Designing a minibinder for a Kyrpidia IclR-type helix-turn-helix protein

The target is an IclR-type helix-turn-helix domain-containing protein from the bacterium Kyrpidia, and the sequence here may cover just one domain. The site spans a helical surface and the neighboring strands and loops.

Target sequence: MISRRKEAEIVQTSKSTLVTVGNALRLLKLFSHETAEIGVNEMSRALMLAKSTVSRMVSTLVQESILERNPENGKYRLNPLLLEIGLIAQERFGRESATNPPEEGRHERGSP

Starting binder, 92 residues long: PPARKYGKYDTKEEAKAEFRKLVEALIASGKASIDPSEFDLDTLEGLDAAFEYYESVDMDDKEYMDFIDAMLNLAEEFGEEEAEEFLDKYFQ

The target's helices present Val40, Asn41, Lys51, Ser52, Ser55 and Arg56, while its stretch from Arg69 to Tyr76 forms strands joined by a loop. The binder meets them mainly with its third helix and its C-terminal end. All structures and binding changes described here are computational predictions rather than experimental observations. Each mutant is made from the baseline, the best design so far, and compared with it.

The first mutant is E55Q+D69L. Binder Glu55 grazes target Lys51, and binder Asp69 forms a salt bridge with target Arg69. The pair is predicted to diminish binding sharply. No reliable bound arrangement emerges, perhaps because leucine cannot balance the arginine's charge.

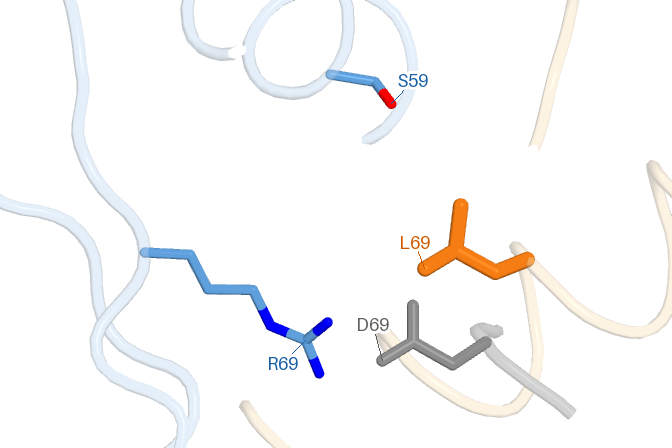
D69L near target Ser59 and Arg69, with the old side chain gray, the new one orange and target residues blue. Dashes in these pictures mark polar contacts in a single prediction; the text counts only contacts that most of the models share.

In K62M+D88N, binder Lys62 starts out against target Asn73, hydrogen bonded to the Pro71 backbone, while binder Asp88 pairs with target Arg56. The mutant is expected to reduce affinity. Methionine rests on target Glu72 and Asn73 without that hydrogen bond, and asparagine holds Arg56 through a neutral hydrogen bond instead of a salt bridge. Either trade could be costly.

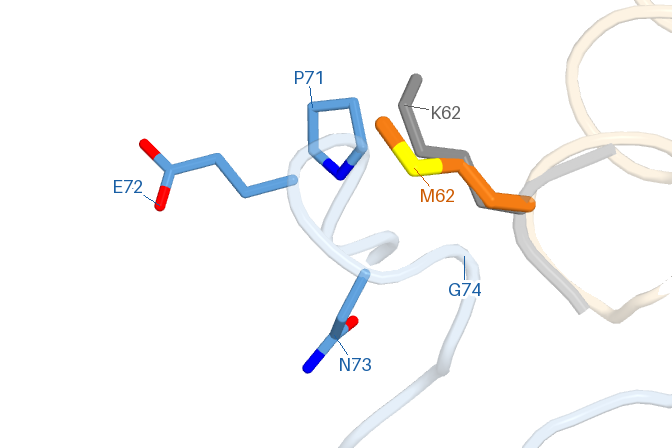
K62M beside the target loop from Pro71 to Gly74.

L22I+Y90Q changes binder Leu22, which has no lasting target contact, and Tyr90, whose backbone hydrogen bonds to target Ser52. The modelled interface improves, and this becomes the baseline. Gln90 keeps the backbone bond and Ile22 stays off the target, so their contacts do not explain the gain.

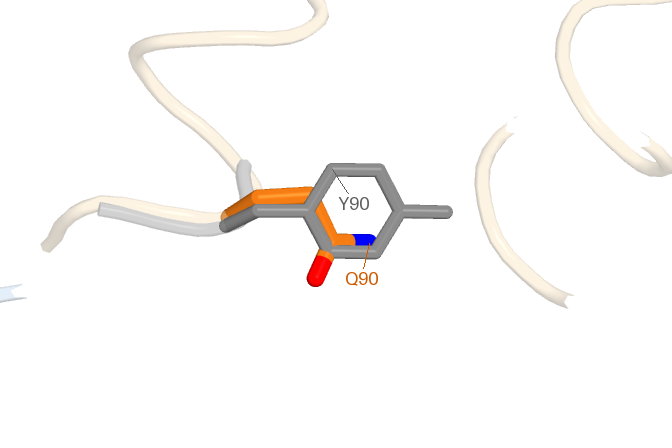
Y90Q, with no target residue close enough to draw.

K62M+E80D alters binder Lys62, now bonded to the backbone of both target Pro71 and Asn73, along with the binder's noncontacting Glu80. Predicted binding diminishes greatly. Met62 lies against the loop but makes neither bond, and packing on target Tyr76 and Ser55 disappears elsewhere. Both methionine mutants suggest that the loop's hydrogen bonds matter, though neither isolates the change.

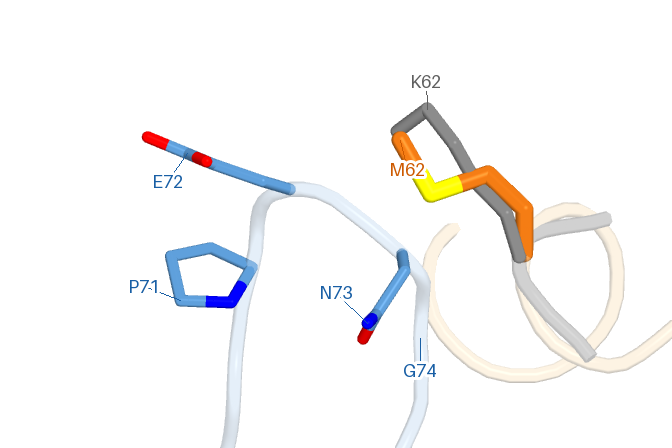
K62M with target Pro71, Glu72, Asn73 and Gly74.

Next comes D60R+D69N. Binder Asp60 brushes target Asn41, and binder Asp69 pairs with target Arg69. A large reduction in affinity is expected, and the binder cannot be placed with confidence. Removing two acids and adding an arginine plausibly suits this positively charged site poorly.

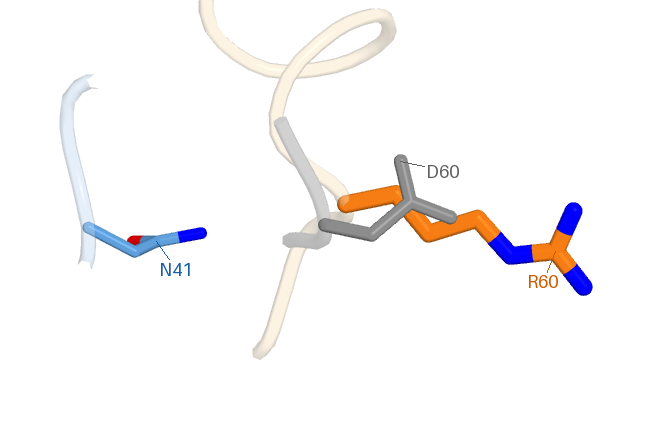
D60R near target Asn41.

E24K+Y64F changes binder Glu24, off the interface, and Tyr64, which leans on target Val40 and Lys51. The modelled interface deteriorates. Phe64 keeps those partners and reaches target Ser55, but binder Phe91 loses Ser55 and binder Gln90 loses its backbone bond. New hydrogen bonds to target Lys51 and Ser52 apparently do not compensate.

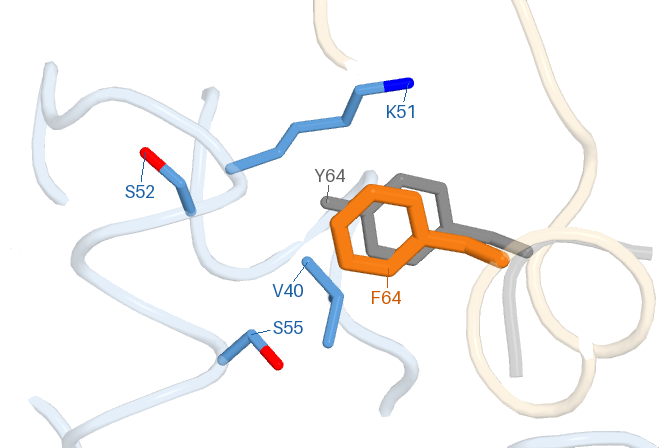
Y64F among target Val40, Lys51, Ser52 and Ser55.

With D60E+D88Y, the binder positions are Asp60, skimming target Asn41, and Asp88, paired with target Arg56. This is predicted to diminish binding severely. Glu60 behaves much as before, whereas Tyr88 finds no stable partner and nearby contacts with target Ser52 and Ser55 lapse. The lost salt bridge may have secured the binder's tail.

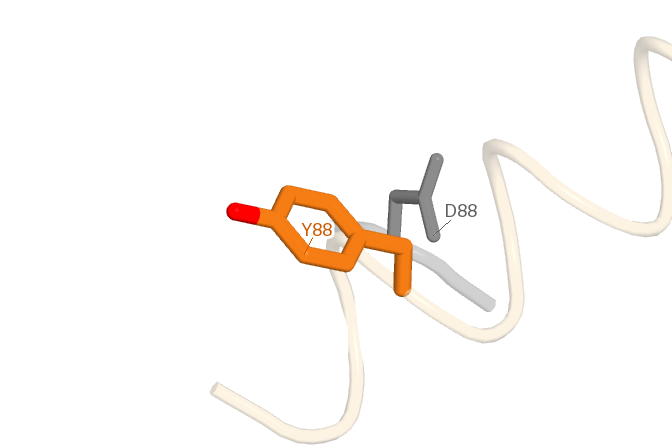
D88Y, with the old binder laid onto the new pose and no target residue in range.

F51W+M59A alters binder Phe51, which grazes target Ser52, and Met59, whose backbone bonds to target Asn41. Expected affinity is about unchanged, so the baseline stays. Both contacts survive, while a new bond to target Lys51 accompanies the loss of some tail contacts. Position 59 probably tolerates alanine because it works through its backbone.

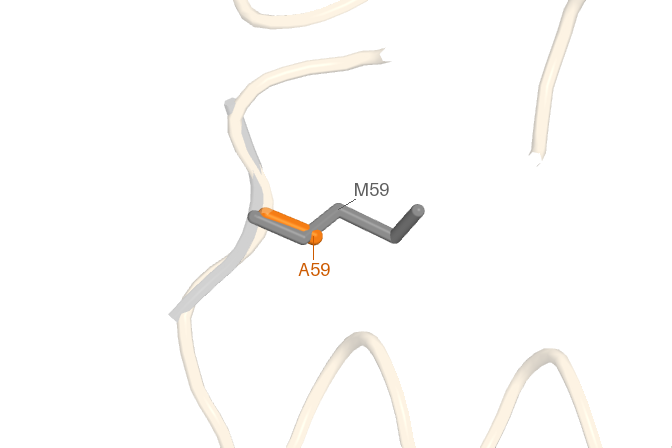
M59A, with no target residue near enough to show.

In E55Y+D88Q, binder Glu55 initially brushes target Lys51 and Ser52, and binder Asp88 bridges to target Arg56. The modelled interface deteriorates. Tyr55 settles against target Lys51, Ser52 and Ser55, hydrogen bonding to the last, while Gln88 disengages. The binder shifts, bringing its Asp48 and Glu52 to Arg56. These new contacts seem not to make up for those displaced at target Asn73 and Ser52.

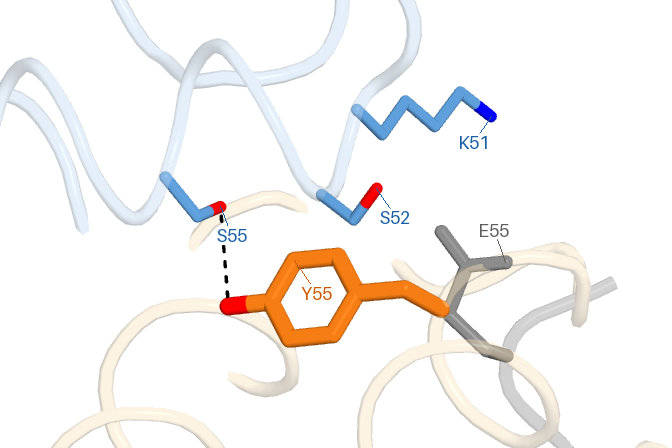
E55Y beside target Lys51, Ser52 and Ser55.

Y64F+M65D changes neighbors on the binder's third helix: Tyr64, against target Val40 and Lys51, and Met65, nestled among target Arg69, Pro71, Gly74 and Tyr76. The pair is expected to reduce affinity sharply. Phe64 again adds target Ser55. Asp65 gains a salt bridge to Arg69 and a hydrogen bond to Tyr76 but stays packed only against Gly74, suggesting that methionine's broad nonpolar coverage is worth more.

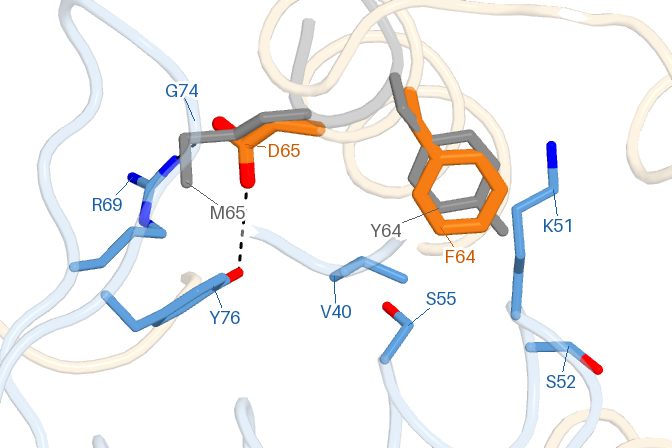
Y64F+M65D with target residues including Val40, Lys51, Arg69 and Tyr76.

Y64F+L72M combines the same change over target Val40 and Lys51 with one at the binder's noncontacting Leu72. Predicted binding diminishes. Phe64 keeps both partners and Met72 gains none, leaving no clear explanation, although the recurring losses hint that tyrosine's hydroxyl is useful.

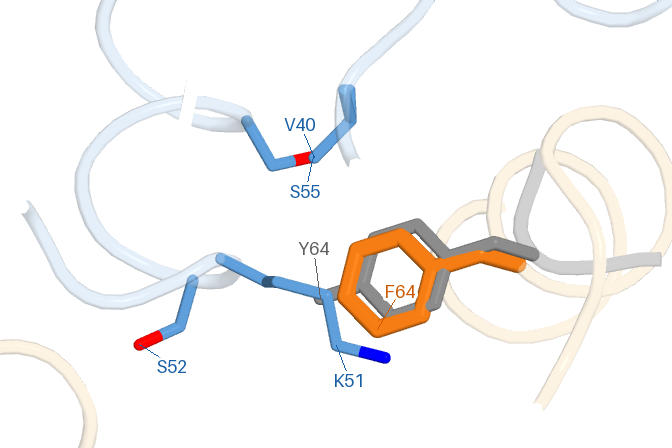
Y64F facing target Val40, Lys51, Ser52 and Ser55.

D61Q+D88Q replaces two binder acids. Asp61 fits against target Gly39 and Gly74 and hydrogen bonds to the backbone and side chain of target Asn41, while Asp88 pairs with target Arg56. The modelled interface deteriorates drastically, leaving no dependable pose. Glutamine may be too long for the niche at 61, and both negative charges are gone.

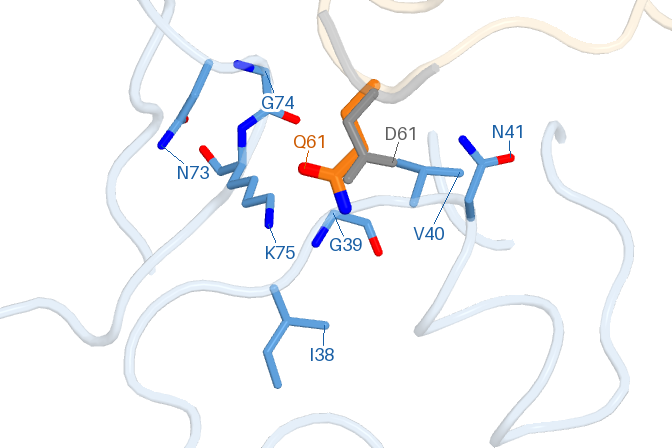
D61Q laid onto the earlier pose, near target Gly39, Asn41, Gly74 and Lys75.

K62R+I68H involves binder Lys62, bonded to target Pro71 and Asn73, and binder Ile68, just reaching target Ser55. Expected affinity is reduced. Arg62 still touches Asn73 but loses the hydrogen bonds, so positive charge alone seems insufficient. His68 presses on Ser55, while binder Phe91 loses that contact and binder Met65 leaves target Tyr76.

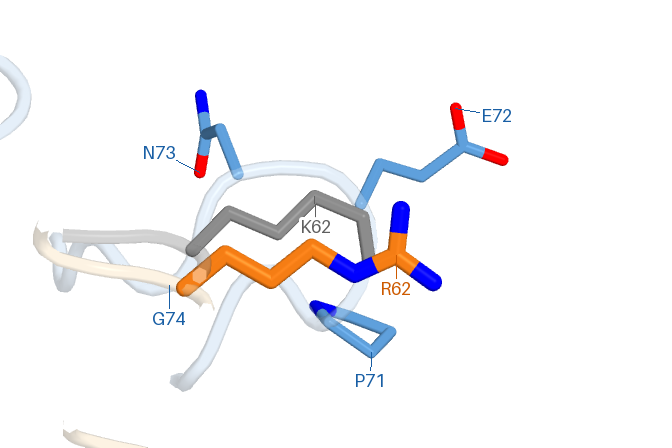
K62R alongside target Pro71 through Gly74.

F51N+E55D changes binder Phe51 and Glu55, which both graze target Ser52, with Glu55 also skimming target Lys51. It is predicted to diminish binding greatly. Asn51 remains peripheral, Asp55 gains a backbone bond to Lys51 and binder Glu84 pairs with target Arg56, but contacts with target Pro71, Tyr76 and Ser52 are lost. The second helix may help position the rest of the interface.

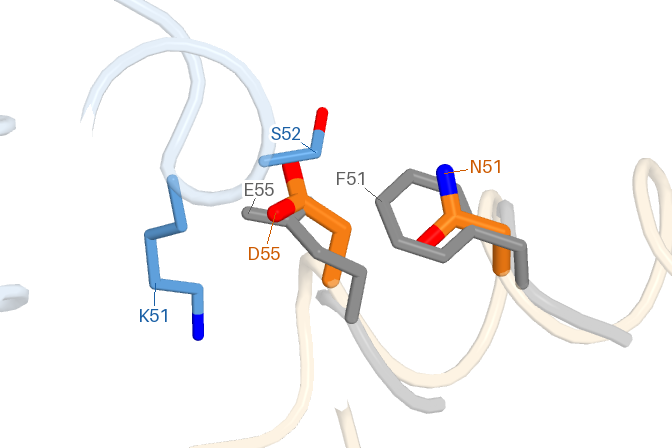
F51N+E55D near target Lys51 and Ser52, with the old binder laid onto the new pose.

D61N+M65D alters binder Asp61, bonded to target Asn41, and binder Met65, lodged between target Arg69 and Tyr76. The modelled interface deteriorates. Asn61 hydrogen bonds to target Glu42 and the backbone of Val40 and Asn41, while Asp65 again trades packing for a salt bridge. Asparagine's similar size may preserve the fit at 61, leaving the lost packing a likely cost.

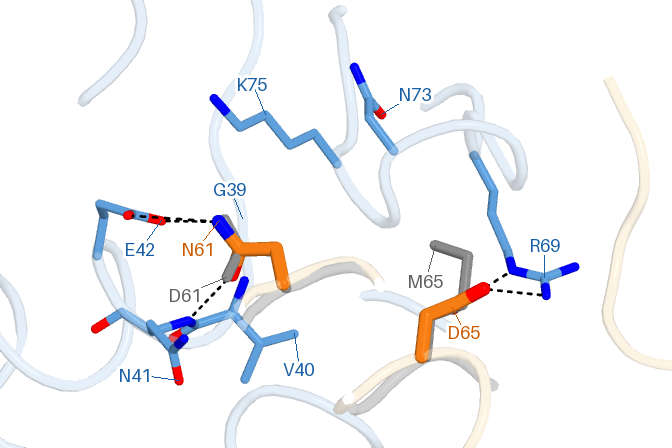
D61N+M65D with target residues including Val40, Asn41, Glu42 and Arg69.

In D61S+K62F, the binder residues replaced are Asp61, holding target Asn41, and Lys62, holding target Pro71 and Asn73. A steep reduction in affinity is expected, with no convincing placement on the target. Serine may be too short to reproduce aspartate's bonds, and phenylalanine's side chain cannot supply lysine's.

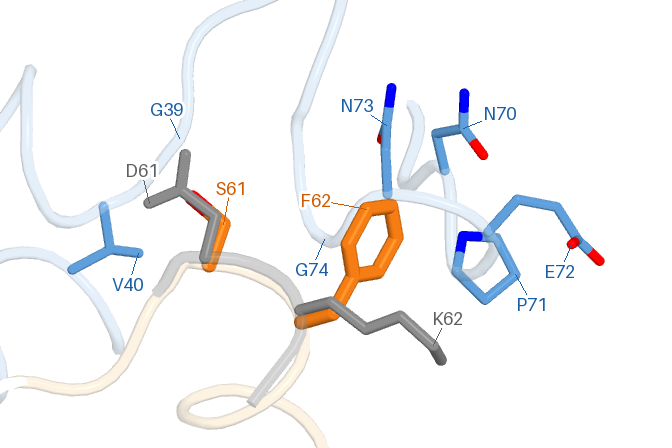
D61S+K62F laid onto the earlier pose, near target Gly39, Val40 and Asn70 through Gly74.

A3L+D48H changes binder Ala3, in the opening loop, and Asp48, in the second helix, neither in steady contact with the target. The pair is predicted to boost binding and joins the baseline. Neither new residue engages the target consistently, so any effect is presumably indirect.

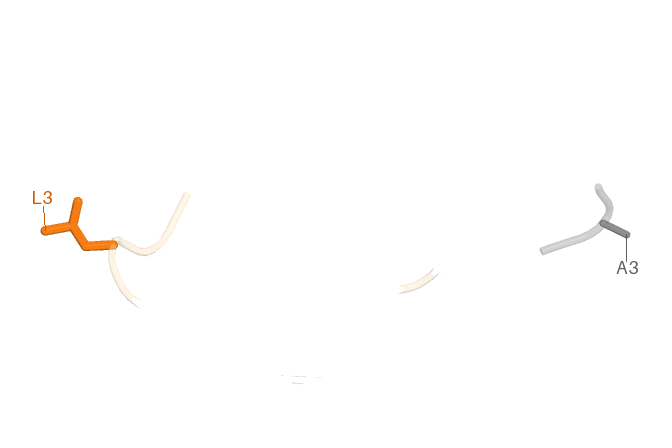
A3L, with the old binder laid onto the new pose and no target residue nearby.

E55M+M65S alters binder Glu55, lightly touching target Lys51 and Ser52, and binder Met65, covering target Arg69, Pro71, Gly74 and Tyr76. The modelled interface deteriorates severely, and no reliable complex results. Serine, like aspartate, is probably too small and polar to fill methionine's place.

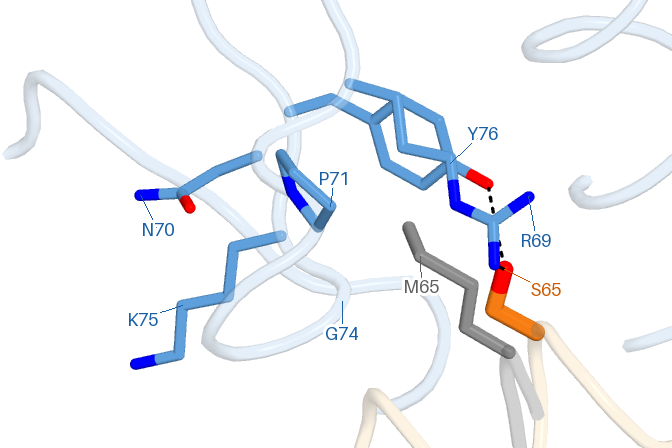
M65S with target residues including Arg69, Pro71, Gly74 and Tyr76.

P2L+D60S changes the binder's noncontacting Pro2 and its Asp60, which brushes target Asn41. Predicted binding holds roughly steady, and the baseline is kept. Leu2 stays clear of the target and Ser60 still brushes Asn41, though binder Asp61 loses the salt bridge it makes to target Lys75 in this baseline. An acid at 60 appears dispensable.

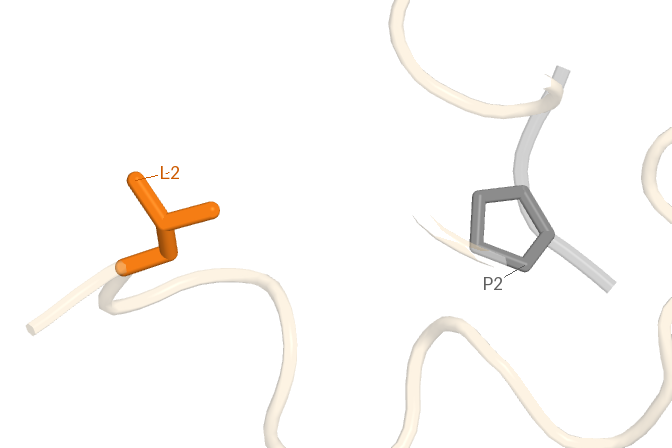
P2L, with the old binder laid onto the new pose and no target residue in view.

The best design carries L22I+Y90Q and A3L+D48H, which together are expected to enhance affinity greatly over the start, although none of the new side chains makes a steady target contact.

Final sequence: PPLRKYGKYDTKEEAKAEFRKIVEALIASGKASIDPSEFDLDTLEGLHAAFEYYESVDMDDKEYMDFIDAMLNLAEEFGEEEAEEFLDKQFQ

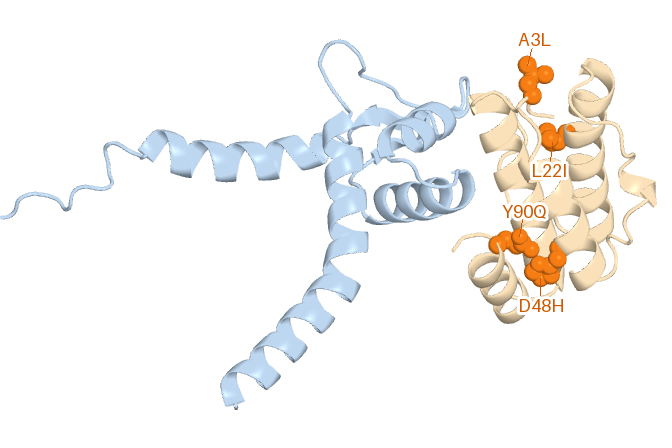
The final complex, with the target pale blue, the binder pale orange and the changed side chains as orange spheres.

Because changes come in pairs, preferences at single positions remain inferences. On the binder's third helix, the predictions favor a short acid at 61 for target Asn41 and Lys75, lysine at 62 for the target loop's backbone, tyrosine at 64 over target Val40 and Lys51, and a long nonpolar side chain at 65 against target Pro71 and Tyr76. They also favor acids at binder positions 69 and 88, opposite target Arg69 and Arg56. Binder Phe91, never varied, covers target Ser52, Ser55 and Arg56, while binder positions 59 and 90 bond through their backbones and appear more tolerant.

The predictions argue against removing the acids at 61, 69 and 88, putting a small polar residue at 65, or giving up the loop hydrogen bonds at 62. They favor keeping this network intact and exploring around it, since added contacts that displace existing ones bring no predicted gain.